# Fitting a nanobody to a helical patch on an archaeal SCP2 domain

A surface that mixes hydrocarbon with charge poses a chemical problem: a binder must shield the nonpolar groups from water without stranding the polar ones. Our target, an SCP2 domain-containing protein from Archaea, presents such a site, with leucine, methionine and lysine side chains on helices beside largely polar loops.

Target sequence: MVKYLSTEWAEQAKKKILTELDKAKDLKNMNASLLNVVQNVPPDNKTVYFYFKFVDGNLEELITGSDESIKQKNAEFTITGDYTTFVKISDGTTSSAMALLKGRVKLAGNKMKALTITKPIDTFNACIKKIETEY

Starting nanobody: QVQLQESGGGLVQAGGSLRLSCAASGTTISSYPMGWYRQAPGKQREWVAGISSGGLTLYADFVKGRFTISRDNAKNTVFLQMNSLKPEDTAVYYCNRGSVRPGDDDGPWGKGTQVTVSS

This is the structural model for those sequences.
């Protein structure tokens, strides 16, 4: 088991995406960069960043941490919310789309482009769900 | 050839309602997100509302619950129900299919339908 949003968790996420997902079939050759701003992360209730970038369906970068340099990546989309909401997305209890609809997360970025990536993002989250994760 | 035909515009008094339609041909829309945009004279085209292939809807902040986007995949058609219209909603309204590649801009544009809201 690895702790959610740890460096070890991020490395396992990279491995699963690269080994289990096809860039075209599963990820639809997606071009997108997202910054997840996860608030109130235990035990210190700090903000932790989770950034990833896809170019033509290839995972170019996936990093986690509290370092402000991650925030400075200038992601195309920013999704902000509480730790408990991101845990539910990560373990599959809810979808990113449902969390957004219910106001549990806030989206910054081009909303129409965000709607174009919902399917490959769902596939990404389904892959991430398979990580044996300690919350 | 992909074509989008907007209809349902017209002249309406402030507080009134209109229902816009967007019929697609040359493509099925069921697997694509669809959006509504508007352009007033001298302004840039701005996004109004969008609906994913799975039915997730998002709206520009200025909509504030006044508009509802919907789709009827069997009719290959997207709708925008516009209520509580204001003079600032006066514009040509366009629909647009989301890009073939997720995360990219664009899609073909139709001629649009004029909405004019009088005070």
């Amino acid at each position: 088991m690895v702790k959610y949003l740890s460096t070890e968790w991020a490395e396992q996420a990279k491995k699963k995406i690269l080994t289990e997902l096809d860039k075209a079939k599963d990820l639809k050759n997606m071009n997108a960069s997202l910054l997840n701003v996860v608030q109130n992360v235990p035990p210190d209730n700090k903000t932790v960043y989770f950034y990833f970038k896809f170019v033509d369906g290839n995972l170019e970068e996936l990093i986690t941490g509290s370092d402000e340099s991650i925030k400075q990546k200038n992601a195309e989309f920013t999704i902000t919310g509480d730790y408990t909401t991101f845990v539910k997305i990560s373990d599959g209890t809810t979808s990113s789309a449902m969390a957004l609809l219910k106001g549990r997360v806030k989206l910054a970025g081009n909303k129409m482009k965000a709607l174009t990536i919902t399917k490959p993002i769902d596939t990404f989250n389904a892959c991430i769900k398979k990580i044996e994760t300690e919350y | 050839q992909v074509q989008l035909q907007e209809s349902g515009g017209g002249l309406v008094q402030a507080g009134g309602s209109l229902r816009l339609s967007c019929a697609a041909s040359g493509t099925t829309i069921s697997s694509y997100p669809m959006g509504w945009y508007r352009q007033a004279p001298g302004k840039q085209r701005e996004w109004v509302a969008g609906i994913s292939s799975g039915g997730l809807t998002l709206y520009a902040d200025f909509v504030k619950g006044r508009f509802t986007i919907s789709r009827d995949n069997a009719k290959n058609t997207v709708f925008l129900q516009m209520n509580s219209l204001k003079p600032e909603d006066t514009a040509v309204y366009y629909c647009n299919r989301g890009s073939v590649r997720p995360g990219d801009d664009d899609g073909p544009w139709g001629k649009g339908t004029q909405v004019t809201v009088s005070s």

All structures and effects on binding here are a computational model's presumably reasonable estimates, not measurements. Numbering is sequential along each chain and follows no antibody scheme. Every mutation is in the binder, and each variant is compared with the parent sequence, the best design so far.

## G50I and L58M

Set against the parent sequence, the G50I/L58M variant is predicted to bind far worse. In CDR2, Gly50 grazes target Met112 and Leu115, while binder Leu58 rests against target Leu100, Lys111 and Leu115. The variant cannot be placed reliably. Crowding at position 50 is plausible, but the mutations' effects cannot be separated.

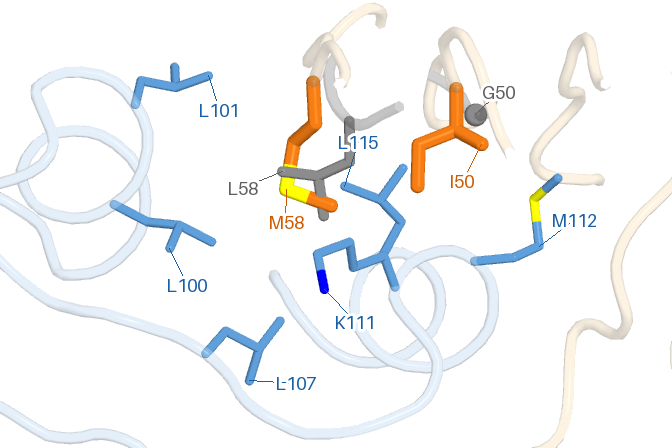
G50I and L58M near target Leu100, Lys111, Met112 and Leu115, with old side chains gray, new ones orange and target residues blue. Each close-up shows one of several predicted models, with close polar atoms joined by dashes; the text follows the consensus of the predictions, so the two can differ.

## P102Y

P102Y makes little difference to predicted binding. In CDR3, Pro102 contacts target Lys28, Met30, Ile117 and Pro120, and its backbone hydrogen-bonds to that of target Asn31. Tyrosine finds no lasting partner, and binder Arg101 leaves target Asn29. The contacts do not explain why these losses cost so little. The parent sequence stays.

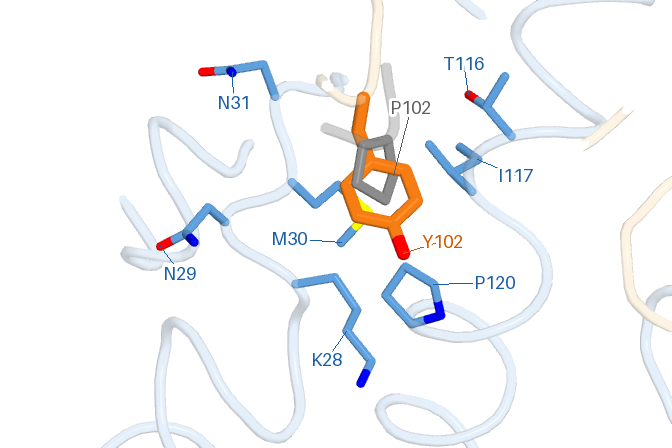
P102Y beside target Lys28, Met30, Asn31, Ile117 and Pro120.

## P33M and G98E

If P33M and G98E are introduced, the prediction is severe impairment. Pro33 in CDR1 sits against target Met112, Leu115 and Thr116, and Gly98 in CDR3 skims the same methionine and threonine. No dependable complex emerges afterward. Either longer side chain might obstruct this close approach.

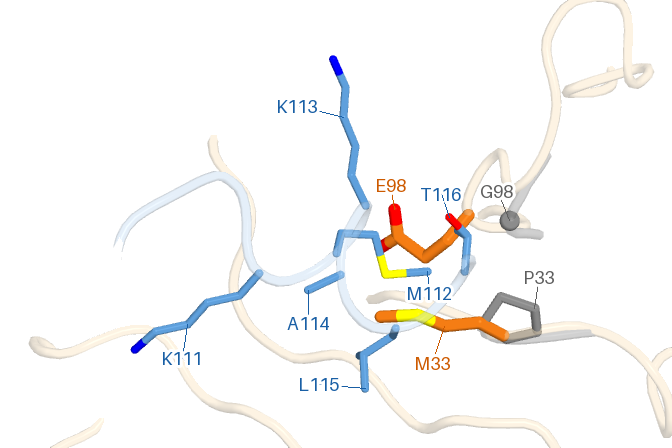
P33M and G98E laid onto the earlier pose, near target Met112, Leu115 and Thr116.

## G50E

G50E versus the parent sequence: far weaker predicted binding. The light contact of binder Gly50 with target Met112 and Leu115 gives way to an uncertain binding mode. Glutamate would bring bulk and charge into nonpolar surroundings. Together with the isoleucine-containing variant, this suggests there is little room for a side chain.

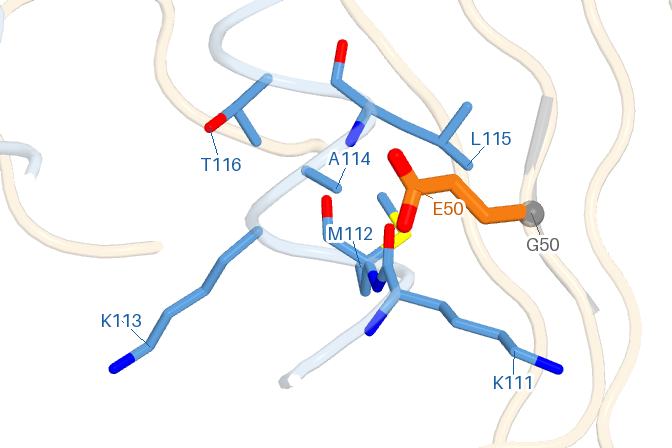
G50E laid onto the earlier pose, near target Met112 and Leu115.

## S53F and L58A

Compared with the parent sequence, the S53F/L58A variant proves far inferior in modelled binding. Ser53 in CDR2 originally just reaches target Lys119, and binder Leu58 covers target Leu100, Lys111 and Leu115. The variant has no trustworthy placement. Alanine may leave a hydrophobic gap, although the phenylalanine could also be responsible.

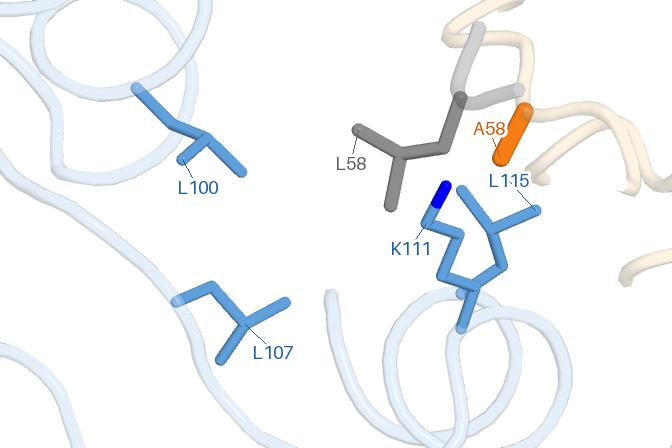
L58A with target Leu100, Leu107, Lys111 and Leu115.

## Y59N

Y59N leaves the nanobody's expected binding about the same. Both tyrosine and asparagine at this CDR2 position hydrogen-bond to target Lys111 through the backbone. That bond needs no particular side chain, which probably explains the tolerance. The mutation is not carried forward.

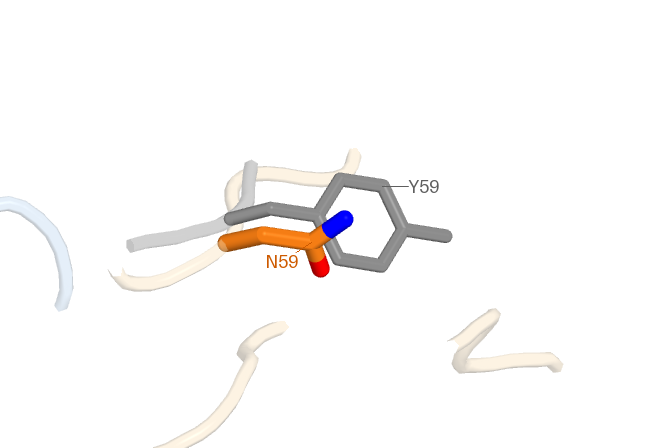
Y59N, with no target residue close enough to be drawn.

## L58W and G103H

With L58W and G103H introduced, the computed verdict is a large loss of binding. In the parent sequence, Leu58 fits against target Leu100, Lys111 and Leu115, and the backbone of Gly103 in CDR3 bonds to target Thr116. The variant's orientation is unresolved. Tryptophan may be too large, or histidine may disfavor a loop shape that glycine permits.

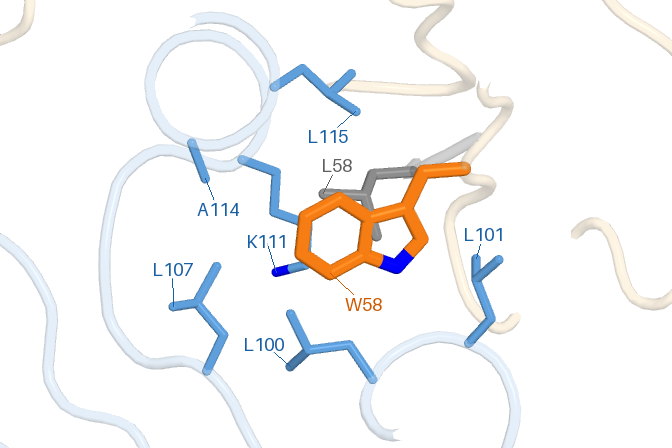
L58W among target Leu100, Leu101, Lys111 and Leu115.

## S99T and P102Y

S99T with P102Y versus the parent sequence: roughly equivalent predicted binding. In CDR3, Thr99 brushes target Thr116, just as serine does. Tyr102 again gives up the proline's contacts, and binder Arg101 loses both its contact with target Asn29 and its salt bridge to target Asp56. The tolerance remains unexplained, and neither mutation is kept.

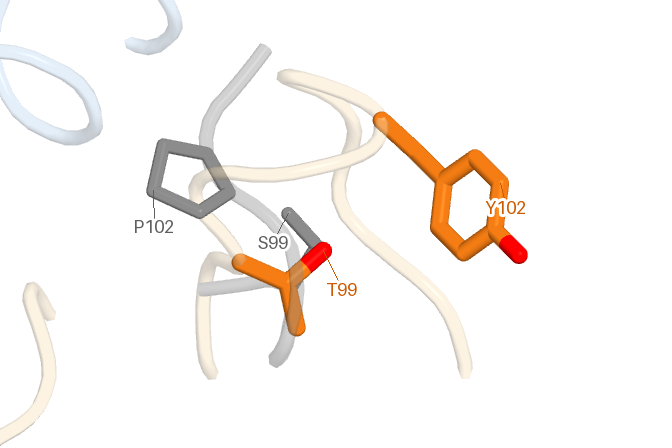
S99T and P102Y, with the old binder laid onto the new pose and no target residue near enough to draw.

## S52F

Judged against the parent sequence, the S52F variant has far poorer predicted binding. Ser52 in CDR2 lies directly against target Leu115, whereas phenylalanine yields no credible complex. An aromatic ring suits leucine chemically, but it probably cannot fit where serine already makes contact.

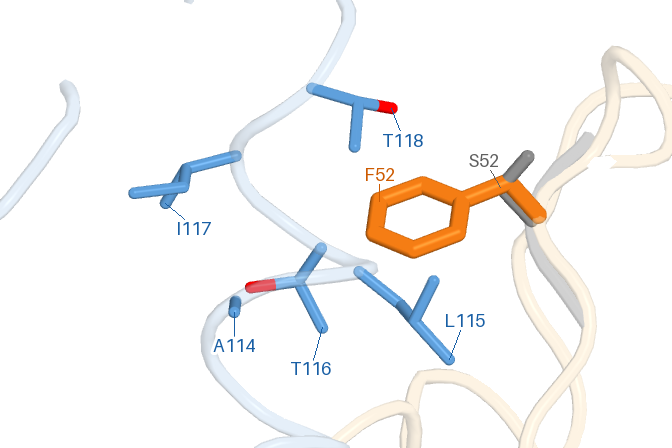
S52F laid onto the earlier pose, near target Leu115, Thr116 and Thr118.

## L56R

L56R makes the nanobody bind worse in the prediction. Leu56 in CDR2 covers target Ala97, Leu101 and Leu115. Arginine retains only the alanine contact and forms a salt bridge with target Asp122. The binder shifts, separating its Pro33 from target Leu115 and breaking the bonds from its Tyr59 and Asp61 to target Lys111. The new charge pair apparently cannot repay these losses.

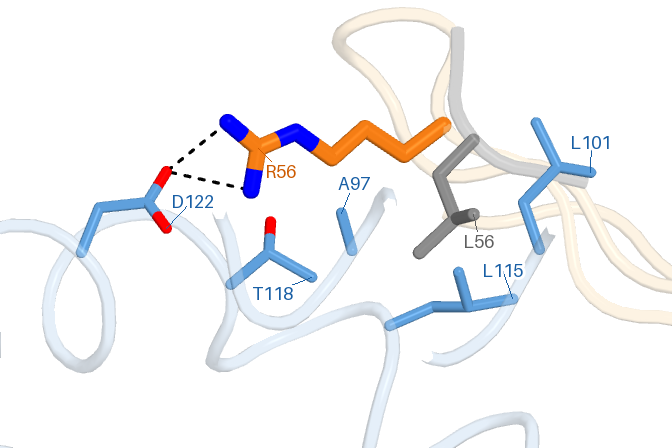
L56R with target Ala97, Leu101, Leu115 and Asp122.

## P33R

If P33R is introduced, binding is expected to fall sharply. Binder Pro33 nestles against target Met112, Leu115 and Thr116, but the arginine variant has no well-defined position. A long, charged side chain seems ill suited to this close, largely nonpolar contact.

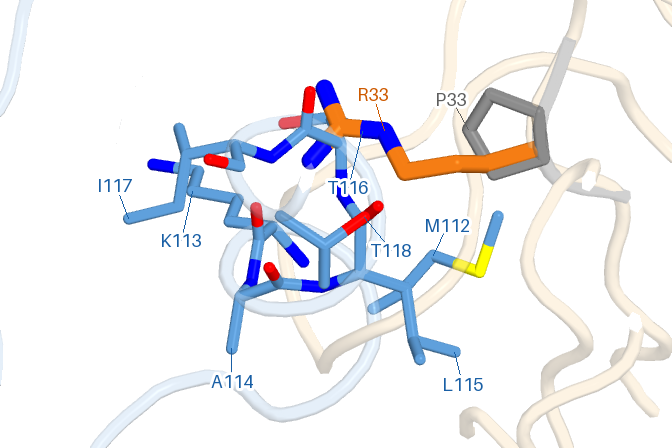
P33R laid onto the earlier pose, near target Met112, Leu115 and Thr116.

## P33T

P33T versus the parent sequence: stronger predicted binding. Threonine preserves the proline's contacts with target Met112, Leu115 and Thr116 and adds a hydrogen bond to the Leu115 backbone. It is about as compact as proline but carries a hydroxyl, so it probably gains a polar interaction without disturbing the fit. P33T enters the parent sequence.

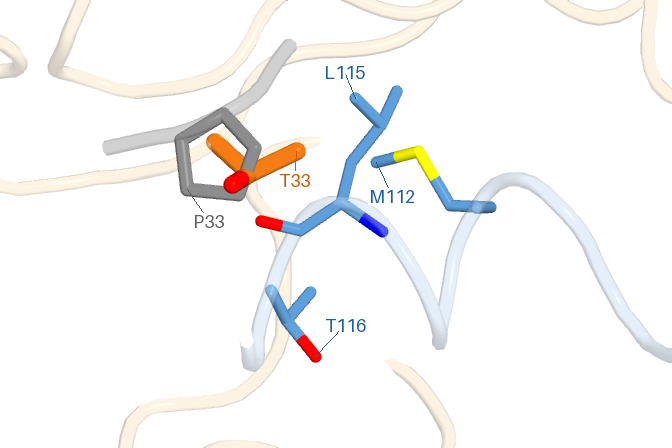
P33T against target Met112, Leu115 and Thr116.

## S53D and L56S

Set against the new parent sequence, the S53D/L56S variant is inferior in computed binding. Binder Asp53 turns a marginal contact with target Lys119 into a salt bridge. Binder Ser56, however, loses target Leu101 and only skims Ala97 and Leu115. Lost hydrophobic burial probably outweighs the charge pair, as with L56R, though neither mutation is tested alone.

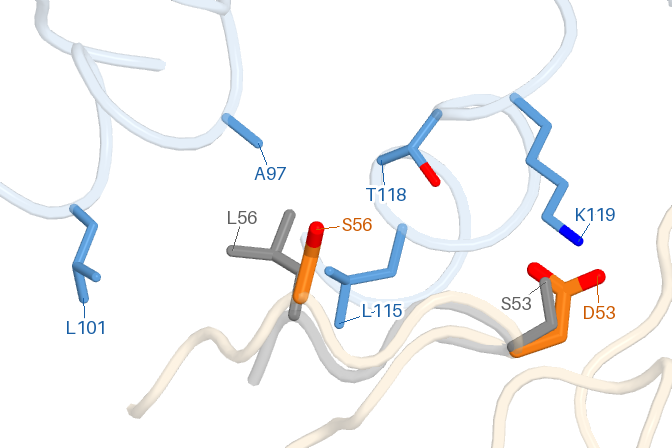
S53D and L56S near target Ala97, Leu101, Leu115 and Lys119.

## P102W

P102W worsens the nanobody's modelled binding. Tryptophan gives up the proline's contacts with target Lys28, Ile117 and Pro120 and scarcely reaches Asn31. Binder Val100 steps in, meeting target Lys28 and Met30 and pairing with the Asn31 backbone. However, the hydrogen bonds from binder Gly103 to target Thr116 and from binder Asp104 to target Asn31 disappear, suggesting a less favorable arrangement of CDR3.

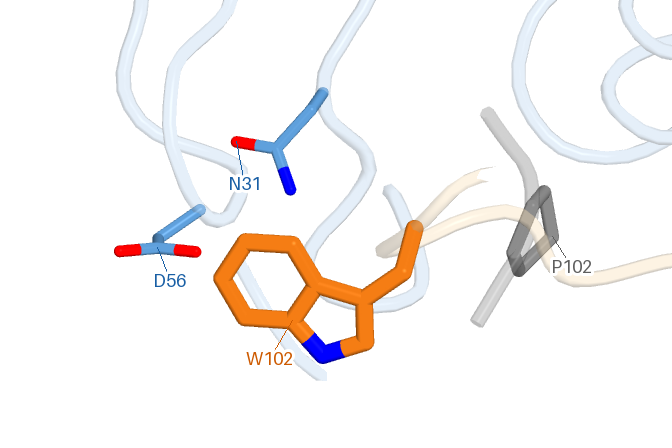
P102W near target Asn31 and Asp56, with the old binder laid onto the new pose.

## P102F

When P102F is introduced, the predicted result is impairment. Phenylalanine holds no consistent contact. Binder Val100 again engages the target loop, while binder Gly103 and Asp104 lose their hydrogen bonds. Those bonds survive in the tyrosine variants, which may explain the different outcome, although those variants come from an earlier parent sequence.

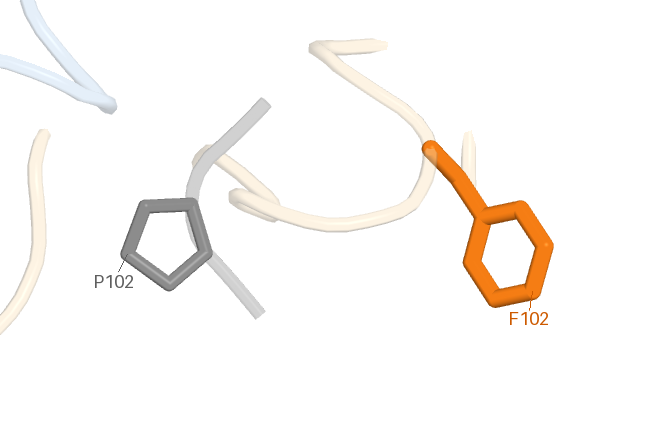
P102F, with the old binder laid onto the new pose and no target residue within drawing range.

## L58F

L58F versus the parent sequence: weaker computed binding. Phenylalanine keeps the leucine's contacts with target Leu100, Lys111 and Leu115 and adds Leu101, but binder Leu56 loses target Ala97. The ring may gain its extra reach at the expense of its neighbor's fit.

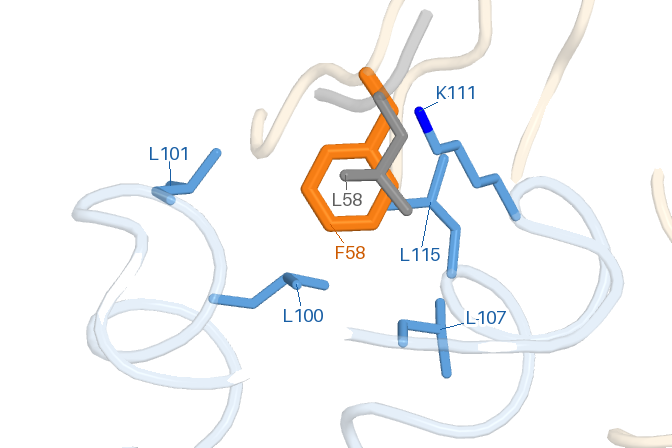
L58F among target Leu100, Leu101, Lys111 and Leu115.

## I51T and S99G

Compared with the parent sequence, the I51T/S99G variant is superior in predicted binding. Position 51 in CDR2 only grazes target Leu115 before and after, and neither serine nor glycine at binder position 99 makes a persistent contact. Direct contacts therefore do not explain the gain, and neither mutation can be credited alone. Both are carried forward.

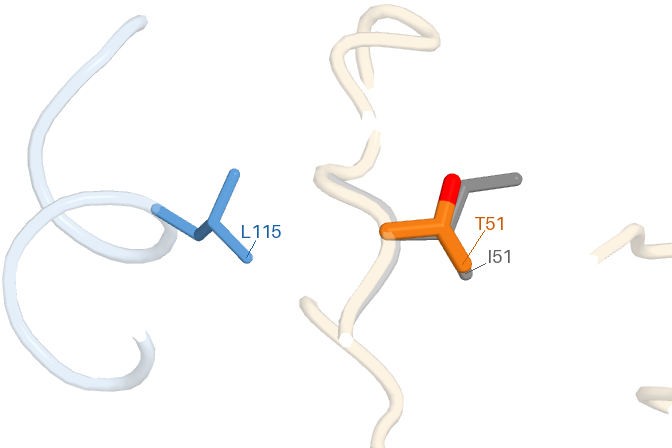
I51T beside target Leu115.

## P102D

P102D makes the nanobody a poorer predicted binder. Aspartate abandons the proline's contacts with target Lys28, Met30, Asn31, Ile117 and Pro120 and merely brushes Lys113. Binder Gly99 gains a backbone hydrogen bond to target Thr116, but binder Gly103 and Asp104 lose their hydrogen bonds, and binder Asp105 no longer rests on target Lys113. Again, the cost seems to lie in disturbing the surrounding loop, and proline stays.

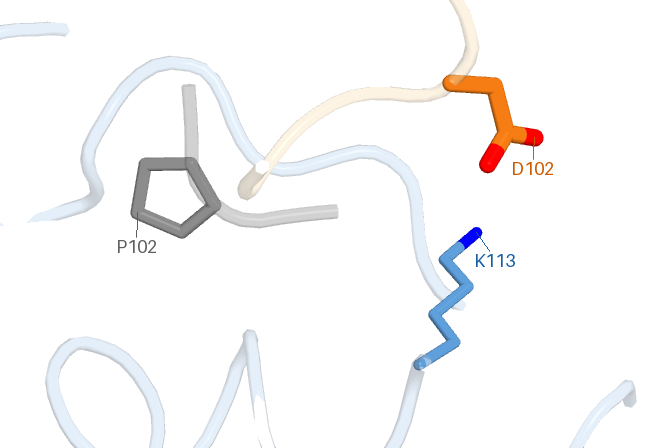
P102D near target Lys113, with the old binder laid onto the new pose.

## The resulting design: P33T, I51T and S99G

The best design carries P33T, I51T and S99G. It is predicted to bind far better than the starting nanobody, with a confidently modelled interface. Its Thr33 hydrogen-bonds to the backbone of target Leu115 and Thr116, and its Ser53 to target Lys119.

Final sequence: QVQLQESGGGLVQAGGSLRLSCAASGTTISSYTMGWYRQAPGKQREWVAGTSSGGLTLYADFVKGRFTISRDNAKNTVFLQMNSLKPEDTAVYYCNRGGVRPGDDDGPWGKGTQVTVSS

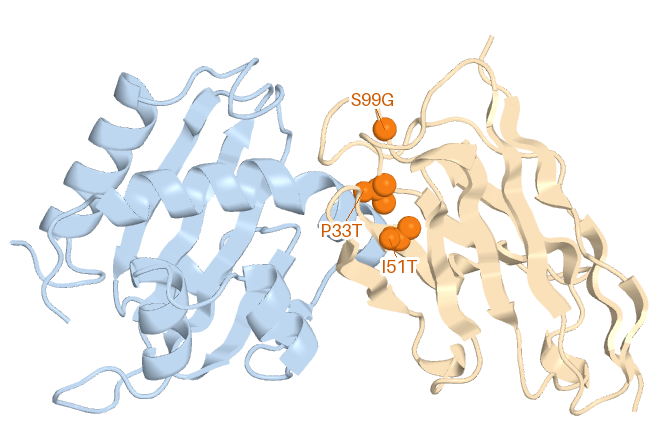
The whole final complex, with the target pale blue, the binder pale orange and the side chains that differ from the start as orange spheres.

## What this target wants from a binder

The predictions favor a close fit around target Met112, Leu115 and Thr116. Binder position 33 does best with compact, hydrogen-bonding threonine, while positions 50 and 52 favor small glycine and serine. Leucines at binder positions 56 and 58 cover the adjoining hydrophobic patch. Binder Thr51 and Gly99 are favored as a pair, perhaps through an indirect effect on loop shape.

Around this core, framework Trp47 lies against target Lys111 and Met112, and binder Asp61, Arg101 and Asp105 pair with target Lys111, Asp56 and Lys113, respectively, though none of these binder positions is varied. Binder position 59 acts through its backbone and accepts asparagine. At CDR3 position 102, nothing tried improves on proline, and replacement is tolerated only where the hydrogen bonds of binder Gly103 and Asp104 survive.

The predictions argue against long or bulky side chains at binder positions 33, 50 and 52, against aromatic enlargement of Leu58, and against trading the hydrophobic contacts of Leu56 for a salt bridge.